A tyrosine on one helix of a YolD-like family protein from Holdemanella marked the middle of the site approached by this 121-residue nanobody. The effects described here come from a structural model: structures and outcomes alike were computed and, though likely, remain unverified.

Target: KNFKEMIQECEVEIVSPRILSQDDYEILNKRVHEIQKGKLVTIEYYDRINYKRITGVVSKINLDTQILQIVKTKINLKQISYIQLEE

Starting nanobody: QVQLVESGGGLVQAGGSLRLSCAASGFTSSNYYMHWYRQAPGKEREWVAAISSSGGSTHYADSVKGRFTISRDNAKNTVYLQMNSLKPEDTAVYYCNVLEYDGYTLGDFYWGQGTQVTVSS

Folding the sequences together gives this model.
Amino acid sequence: KNFKEMIQECEVEIVSPRILSQDDYEILNKRVHEIQKGKLVTIEYYDRINYKRITGVVSKINLDTQILQIVKTKINLKQISYIQLEE
Amino acid sequence: QVQLVESGGGLVQAGGSLRLSCAASGFTSSNYYMHWYRQAPGKEREWVAAISSSGGSTHYADSVKGRFTISRDNAKNTVYLQMNSLKPEDTAVYYCNVLEYDGYTLGDFYWGQGTQVTVSS
């Protein structure tokens, strides 16, 4: 394989997930029930490849389907690793 | 897989007490959080209380502090909500909810079918 093909094949770096400490999991559980439509939040989530972070106003949350929508981004609640309520 | 069954609801006069139970089964992890939520007619579902799987951490909404106590019996895999000094505004369907820790993220949400609590004046 030439160098260019190797770069393309490694184009996606998979970041290993970080263990969520018991203290951090407790904080996450306290904050998850405070997410509501209209709240400004910062969410970090892990999509099996990388951690992604988004800050924005919650446009939709459905607890039965476990979908949180911030602007145009849909996030599965189960993927969330960090929540910060900005107001 | 995870199954949650609420019980203990009913009709009670203001000032009375009820104890709700949530029997849980089908967990694959010993690390999880259990919540009680409630929903009154025409209102959004409201968080009430939470307890860690160990029982060492408990939290309450301001509207129920001092009146409601969440507890658990690990041998029965059951969480309880002791509701004292009940008020008509506590009338709602009460739901049990479980968040199952996966080591890295919030994990899966599971809901029970709910149990009706009606408080008459």

Numbering is sequential along each chain and follows no antibody scheme. The tyrosine was the target's Y25, whose helix also presented Q22, E26, N29, K30 and H33 to the binder's CDR1, CDR2 and framework. CDR3 ran past Y25, along the target's P17 to L20 loop and beside its L77 to I80 stretch. Each trial made substitutions in the best binder so far, called the parent, and was compared with it.

The first trial changed Y to N at position 33, in CDR1, and predicted binding was weaker. The tyrosine had rested against the target's E26 and N29. Asparagine still touched N29 and hydrogen-bonded to E26, but framework W47 lost contact with the target's H33. The new bond apparently did not make up for the lost packing.

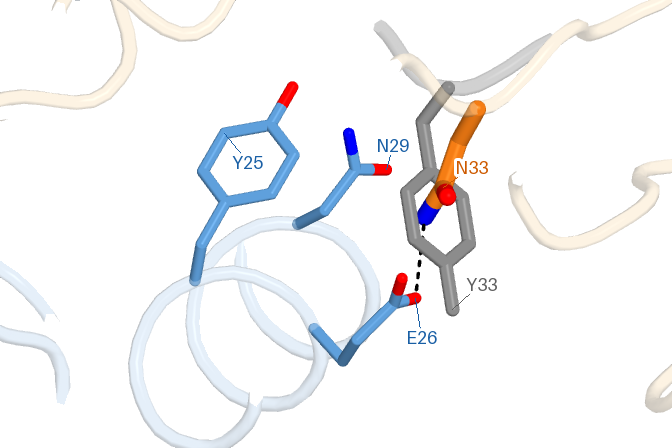
Y to N at position 33 near target Y25, E26 and N29, with the old side chain gray, the new one orange and target residues blue. These views use one predicted model apiece and draw its polar contacts as dashes; some don't hold up in repeat predictions, and the text doesn't count them.

With G to P at position 107, in CDR3, the nanobody was predicted to bind far worse. Glycine had made a backbone hydrogen bond with the main chain of target K78, whereas the variant could not be placed reliably. Proline lacks an amide hydrogen and restricts the backbone, either of which could have disrupted that pairing.

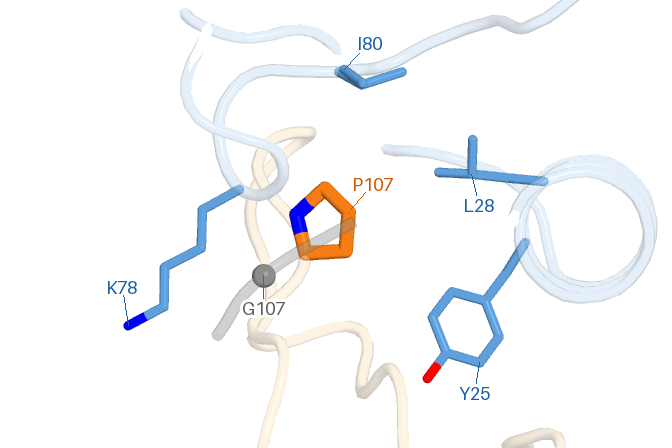
G to P at position 107, with target Y25, L28, K78 and I80.

Substituting Y to R at position 101, also in CDR3, lowered predicted affinity. Tyrosine had lain against target L20 and Y25 and hydrogen-bonded to the L20 backbone. Arginine kept that bond and reached S21 and Q22, but stopped packing on L20. Extra polar contacts may not have repaid the cost of confining a long, charged side chain.

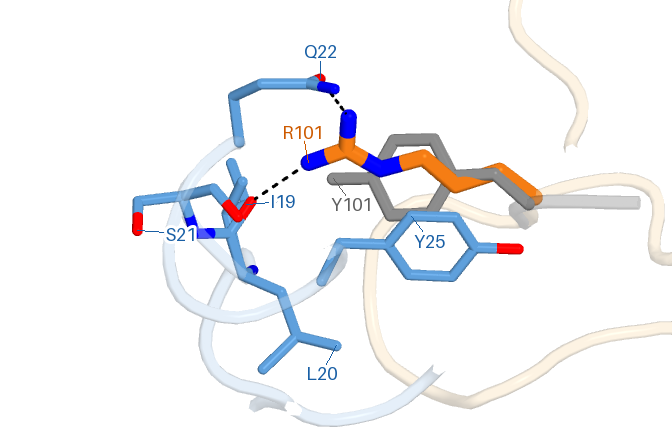
Y to R at position 101, with target I19, L20, S21, Q22 and Y25.

L to I at position 99, in CDR3, was predicted to boost binding and was carried forward. Both residues hydrogen-bonded to target Y25 through their backbone, so the contacts offered no explanation. Isoleucine's branching near the main chain may have steadied the base of the loop.

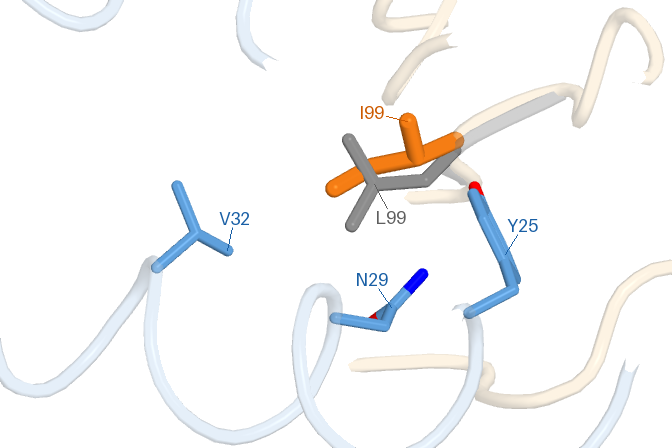
L to I at position 99, with target Y25, N29 and V32.

Another trial paired T to S at position 105 with G to Y at position 107, and predicted binding was far weaker. Threonine had bonded to the target's K78 backbone and packed against Q79 and I80, while glycine had paired with K78. No dependable pose emerged for the variant. Crowding by tyrosine was plausible, but the two effects could not be separated.

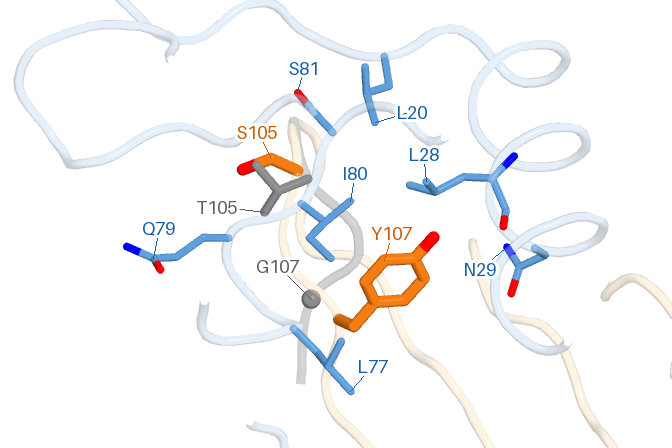
T to S at position 105 and G to Y at position 107, with target L20, L28, N29, L77, Q79, I80 and S81.

N to Y at position 31, in CDR1, left predicted affinity about the same. In this parent the asparagine had no consistent partner, and tyrosine settled against target Q22 and Y25. The added contact brought no evident benefit, and the parent was kept.

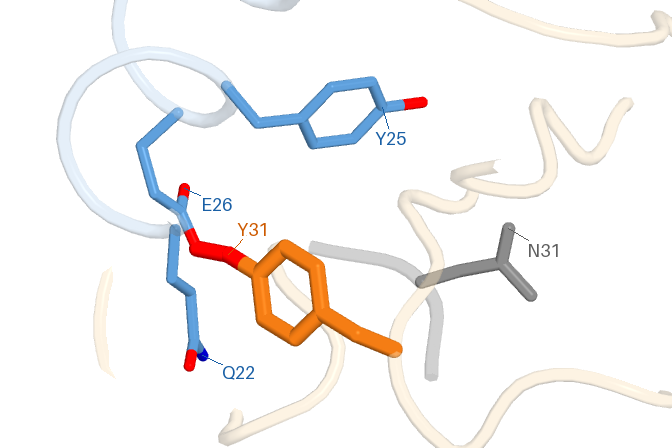
N to Y at position 31, with target Q22, Y25 and E26.

Y to V at position 33 was predicted to be harmful. Valine still touched target E26 and N29 but could not make the hydrogen bond to E26 that tyrosine formed in this parent. Binder S53 picked up a bond to E26, while L106 lost its bond to Y25, suggesting that the change was felt in CDR3.

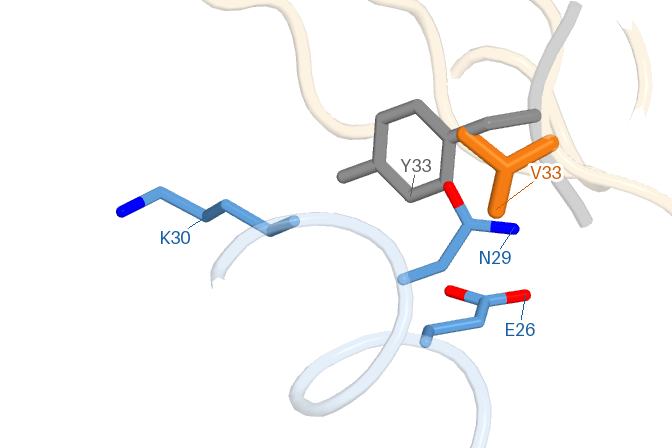
Y to V at position 33, with target E26, N29 and K30.

Predicted affinity was far lower after Y to E at position 101. The tyrosine's contacts with target L20 and Y25 gave way to an uncertain pose. A carboxylate was probably a poor neighbor for these largely nonpolar side chains, and it could not donate a hydrogen bond to the L20 backbone.

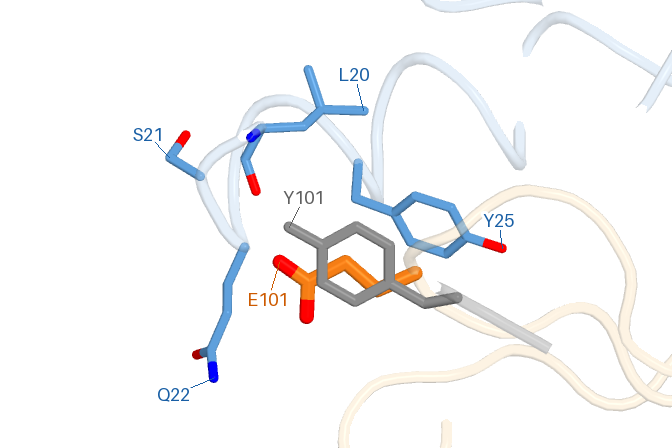
Y to E at position 101, laid onto the earlier design's pose, with target L20, S21, Q22 and Y25.

Together, H to Y at position 35 and Y to M at position 104 were predicted to diminish binding. In CDR1, the new tyrosine preserved histidine's contacts with target N29 and H33 and added packing on N29. In CDR3, methionine touched P17 and gained a backbone bond to Y25, but left R18 and I19, which tyrosine had covered. Thinner coverage of that loop may have mattered, although neither substitution was tested alone.

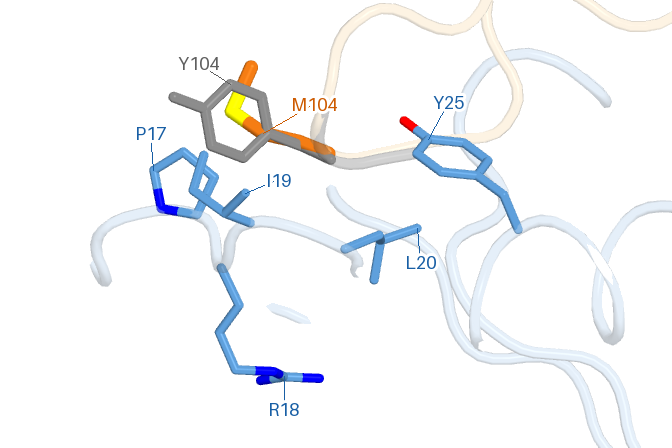
Y to M at position 104, with target P17, R18, I19, L20 and Y25.

I to N at position 99 gave weaker predicted binding. Asparagine retained the backbone bond to target Y25 and added a hydrogen bond to N29. Since both leucine and isoleucine fared better, the position seemed to value a hydrophobic side chain over another polar link.

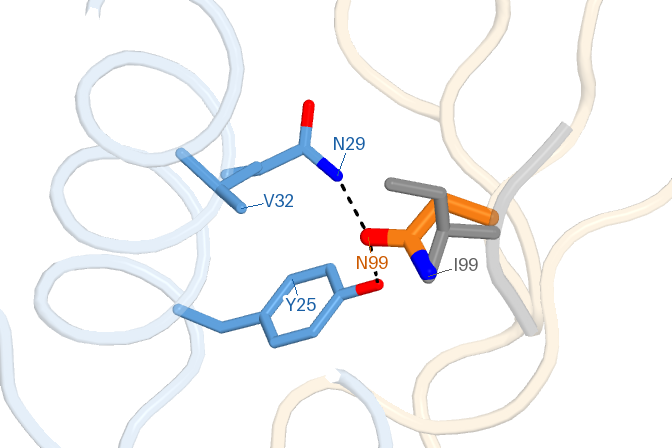
I to N at position 99, with target Y25, N29 and V32.

D to E at position 108, in CDR3, was predicted to be harmless but no help, and was not kept. Either acid formed a salt bridge with target K78, whose flexible side chain presumably accommodated the extra length.

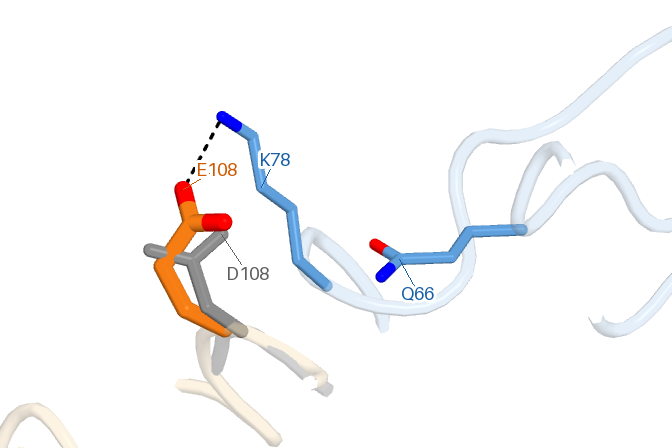
D to E at position 108, with target Q66 and K78.

The variant with G to N at position 107 was predicted to bind far worse. Glycine's backbone pairing with target K78 dwindled to a glancing contact. Binder Y101 also let go of L20, and the backbone bonds to Y25 were redistributed, as though CDR3 had shifted to make room.

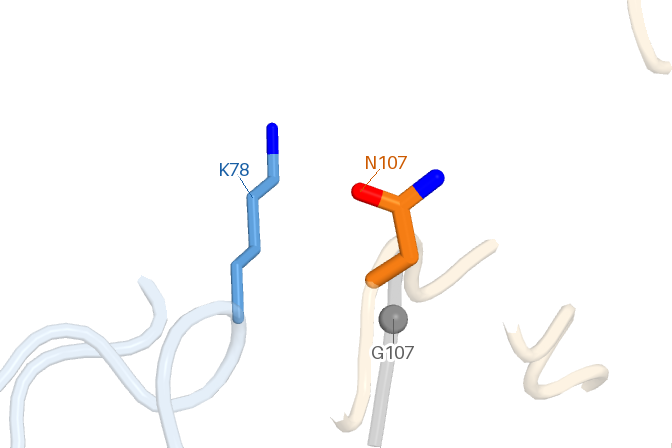
G to N at position 107, with target K78.

For G to L at position 107, predicted affinity was far lower. Leucine preserved the pairing with target K78 and added packing on L28, yet binder G103 lost its bond to L20, and T105 moved from K78 to R18. Keeping the local bond was evidently insufficient, and glycine's smallness or flexibility probably allowed the whole loop to seat.

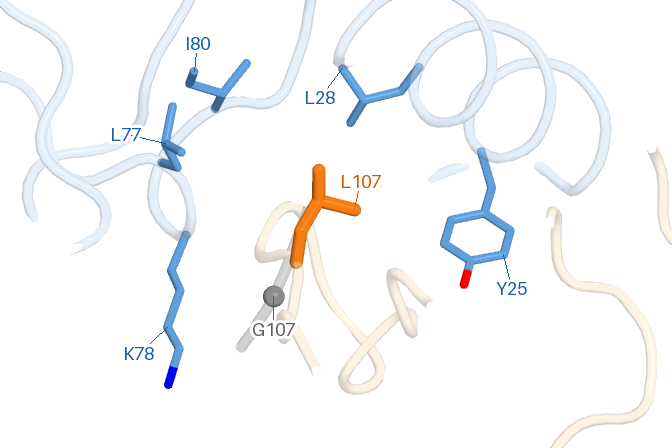
G to L at position 107, with target Y25, L28, L77, K78 and I80.

Y to S at position 101 made predicted binding stronger, and this variant became the parent. Serine gave up tyrosine's contacts with target L20 but stayed against Y25 and bonded to it through the backbone. Binder N31 also came to touch Y25. Given the arginine and glutamate results, a small, neutral residue may have let the loops close more comfortably around Y25.

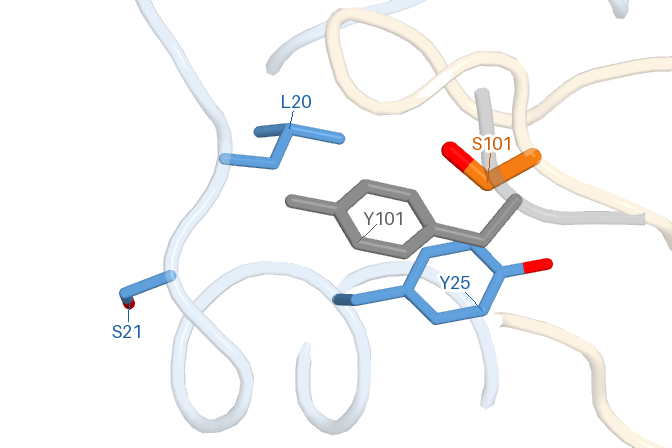
Y to S at position 101, with target L20, S21 and Y25.

N to R at position 31, combined with Y to P at position 33, was predicted to be helpful, and both were carried forward. Position 31 traded packing on target Y25 for a backbone bond to Q22, while proline maintained tyrosine's contacts with Y25, E26 and N29. Nearby, binder Y32 reached Y25 and Y37 met the target's H33. CDR1 may have settled more snugly on the helix, but neither substitution could be credited alone.

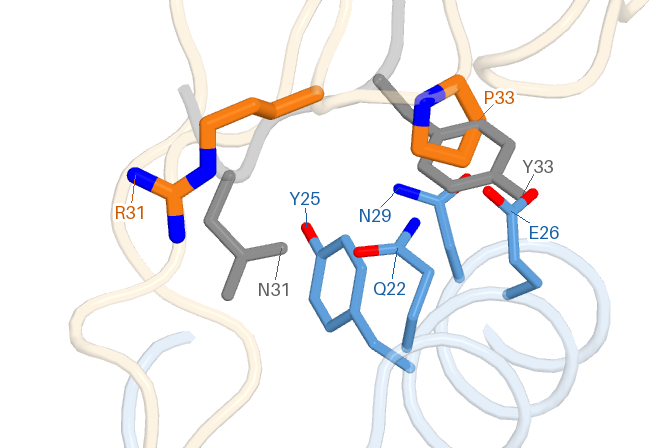
N to R at position 31 and Y to P at position 33, with target Q22, Y25, E26 and N29.

P to V at position 33 was predicted to diminish binding. Valine touched target E26 and N29 but lost proline's contact with Y25. Proline thus suited this parent better than a residue of similar size, perhaps because its ring shaped the loop against the helix.

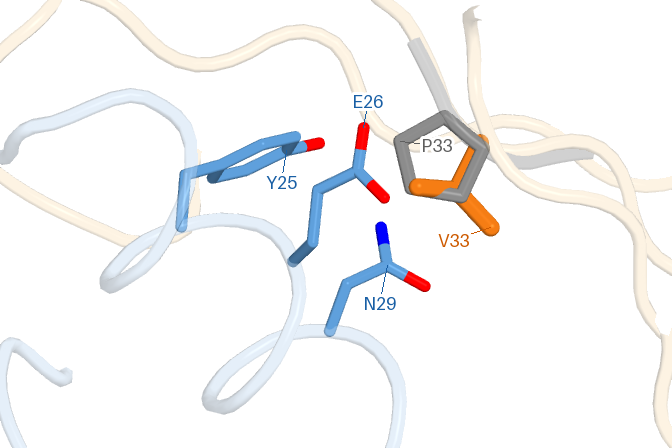
P to V at position 33, with target Y25, E26 and N29.

Predicted binding was essentially unchanged by S to Y at position 52, in CDR2. Serine had only grazed target E26, whereas tyrosine packed on E26 and K30 and bonded to the K30 backbone. Losses at binder W47, S53 and H59 seemed to cancel those gains, and serine stayed.

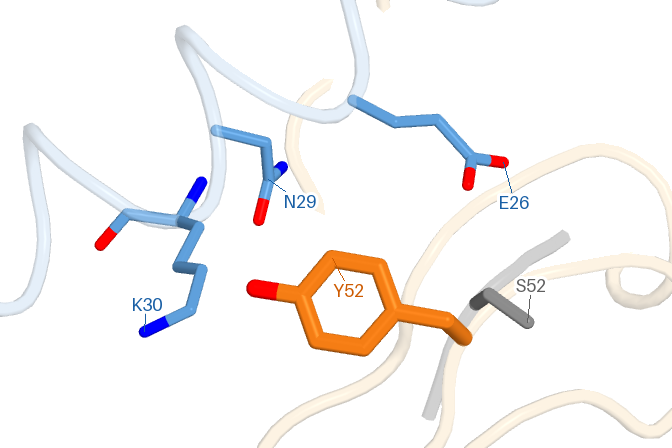
S to Y at position 52, with target E26, N29 and K30.

The best design carried R31, P33, I99 and S101. Its interface was modelled with confidence, and its predicted affinity was far higher than that of the starting nanobody.

Final nanobody: QVQLVESGGGLVQAGGSLRLSCAASGFTSSRYPMHWYRQAPGKEREWVAAISSSGGSTHYADSVKGRFTISRDNAKNTVYLQMNSLKPEDTAVYYCNVIESDGYTLGDFYWGQGTQVTVSS

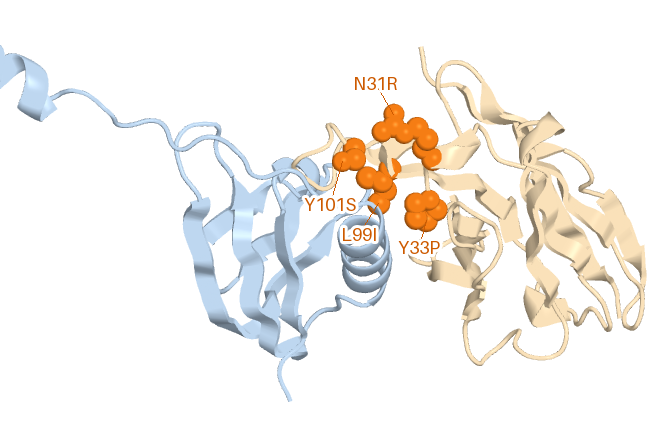
The final complex, with the target pale blue, the binder pale orange and side chains that differ from the start as orange spheres.

Overall, the predictions favored a close fit around the target's Y25: isoleucine at binder position 99, a small neutral serine at 101, and proline at 33 alongside R31. They favored glycine at 107, where every variant carrying a replacement was predicted to bind far worse, and accepted either acid at 108 opposite K78.

In the final model, hydrophobic L106 and F109 covered the target's V32 and L77, Y104 lay along P17 to I19, and G103, L106 and G107 paired with the target's backbone. Binder H35, Y37 and W47 surrounded the target's H33, and R45 formed a salt bridge with D64. Apart from G107, these were never varied alone, so the case for keeping them rested mainly on their contacts.

The predictions disfavored long charged side chains at 101, asparagine at 99, and asparagine or valine at 33. Tyrosine at 31 or 52 added contact without predicted gain, and extra hydrogen bonds were a poor guide to predicted affinity.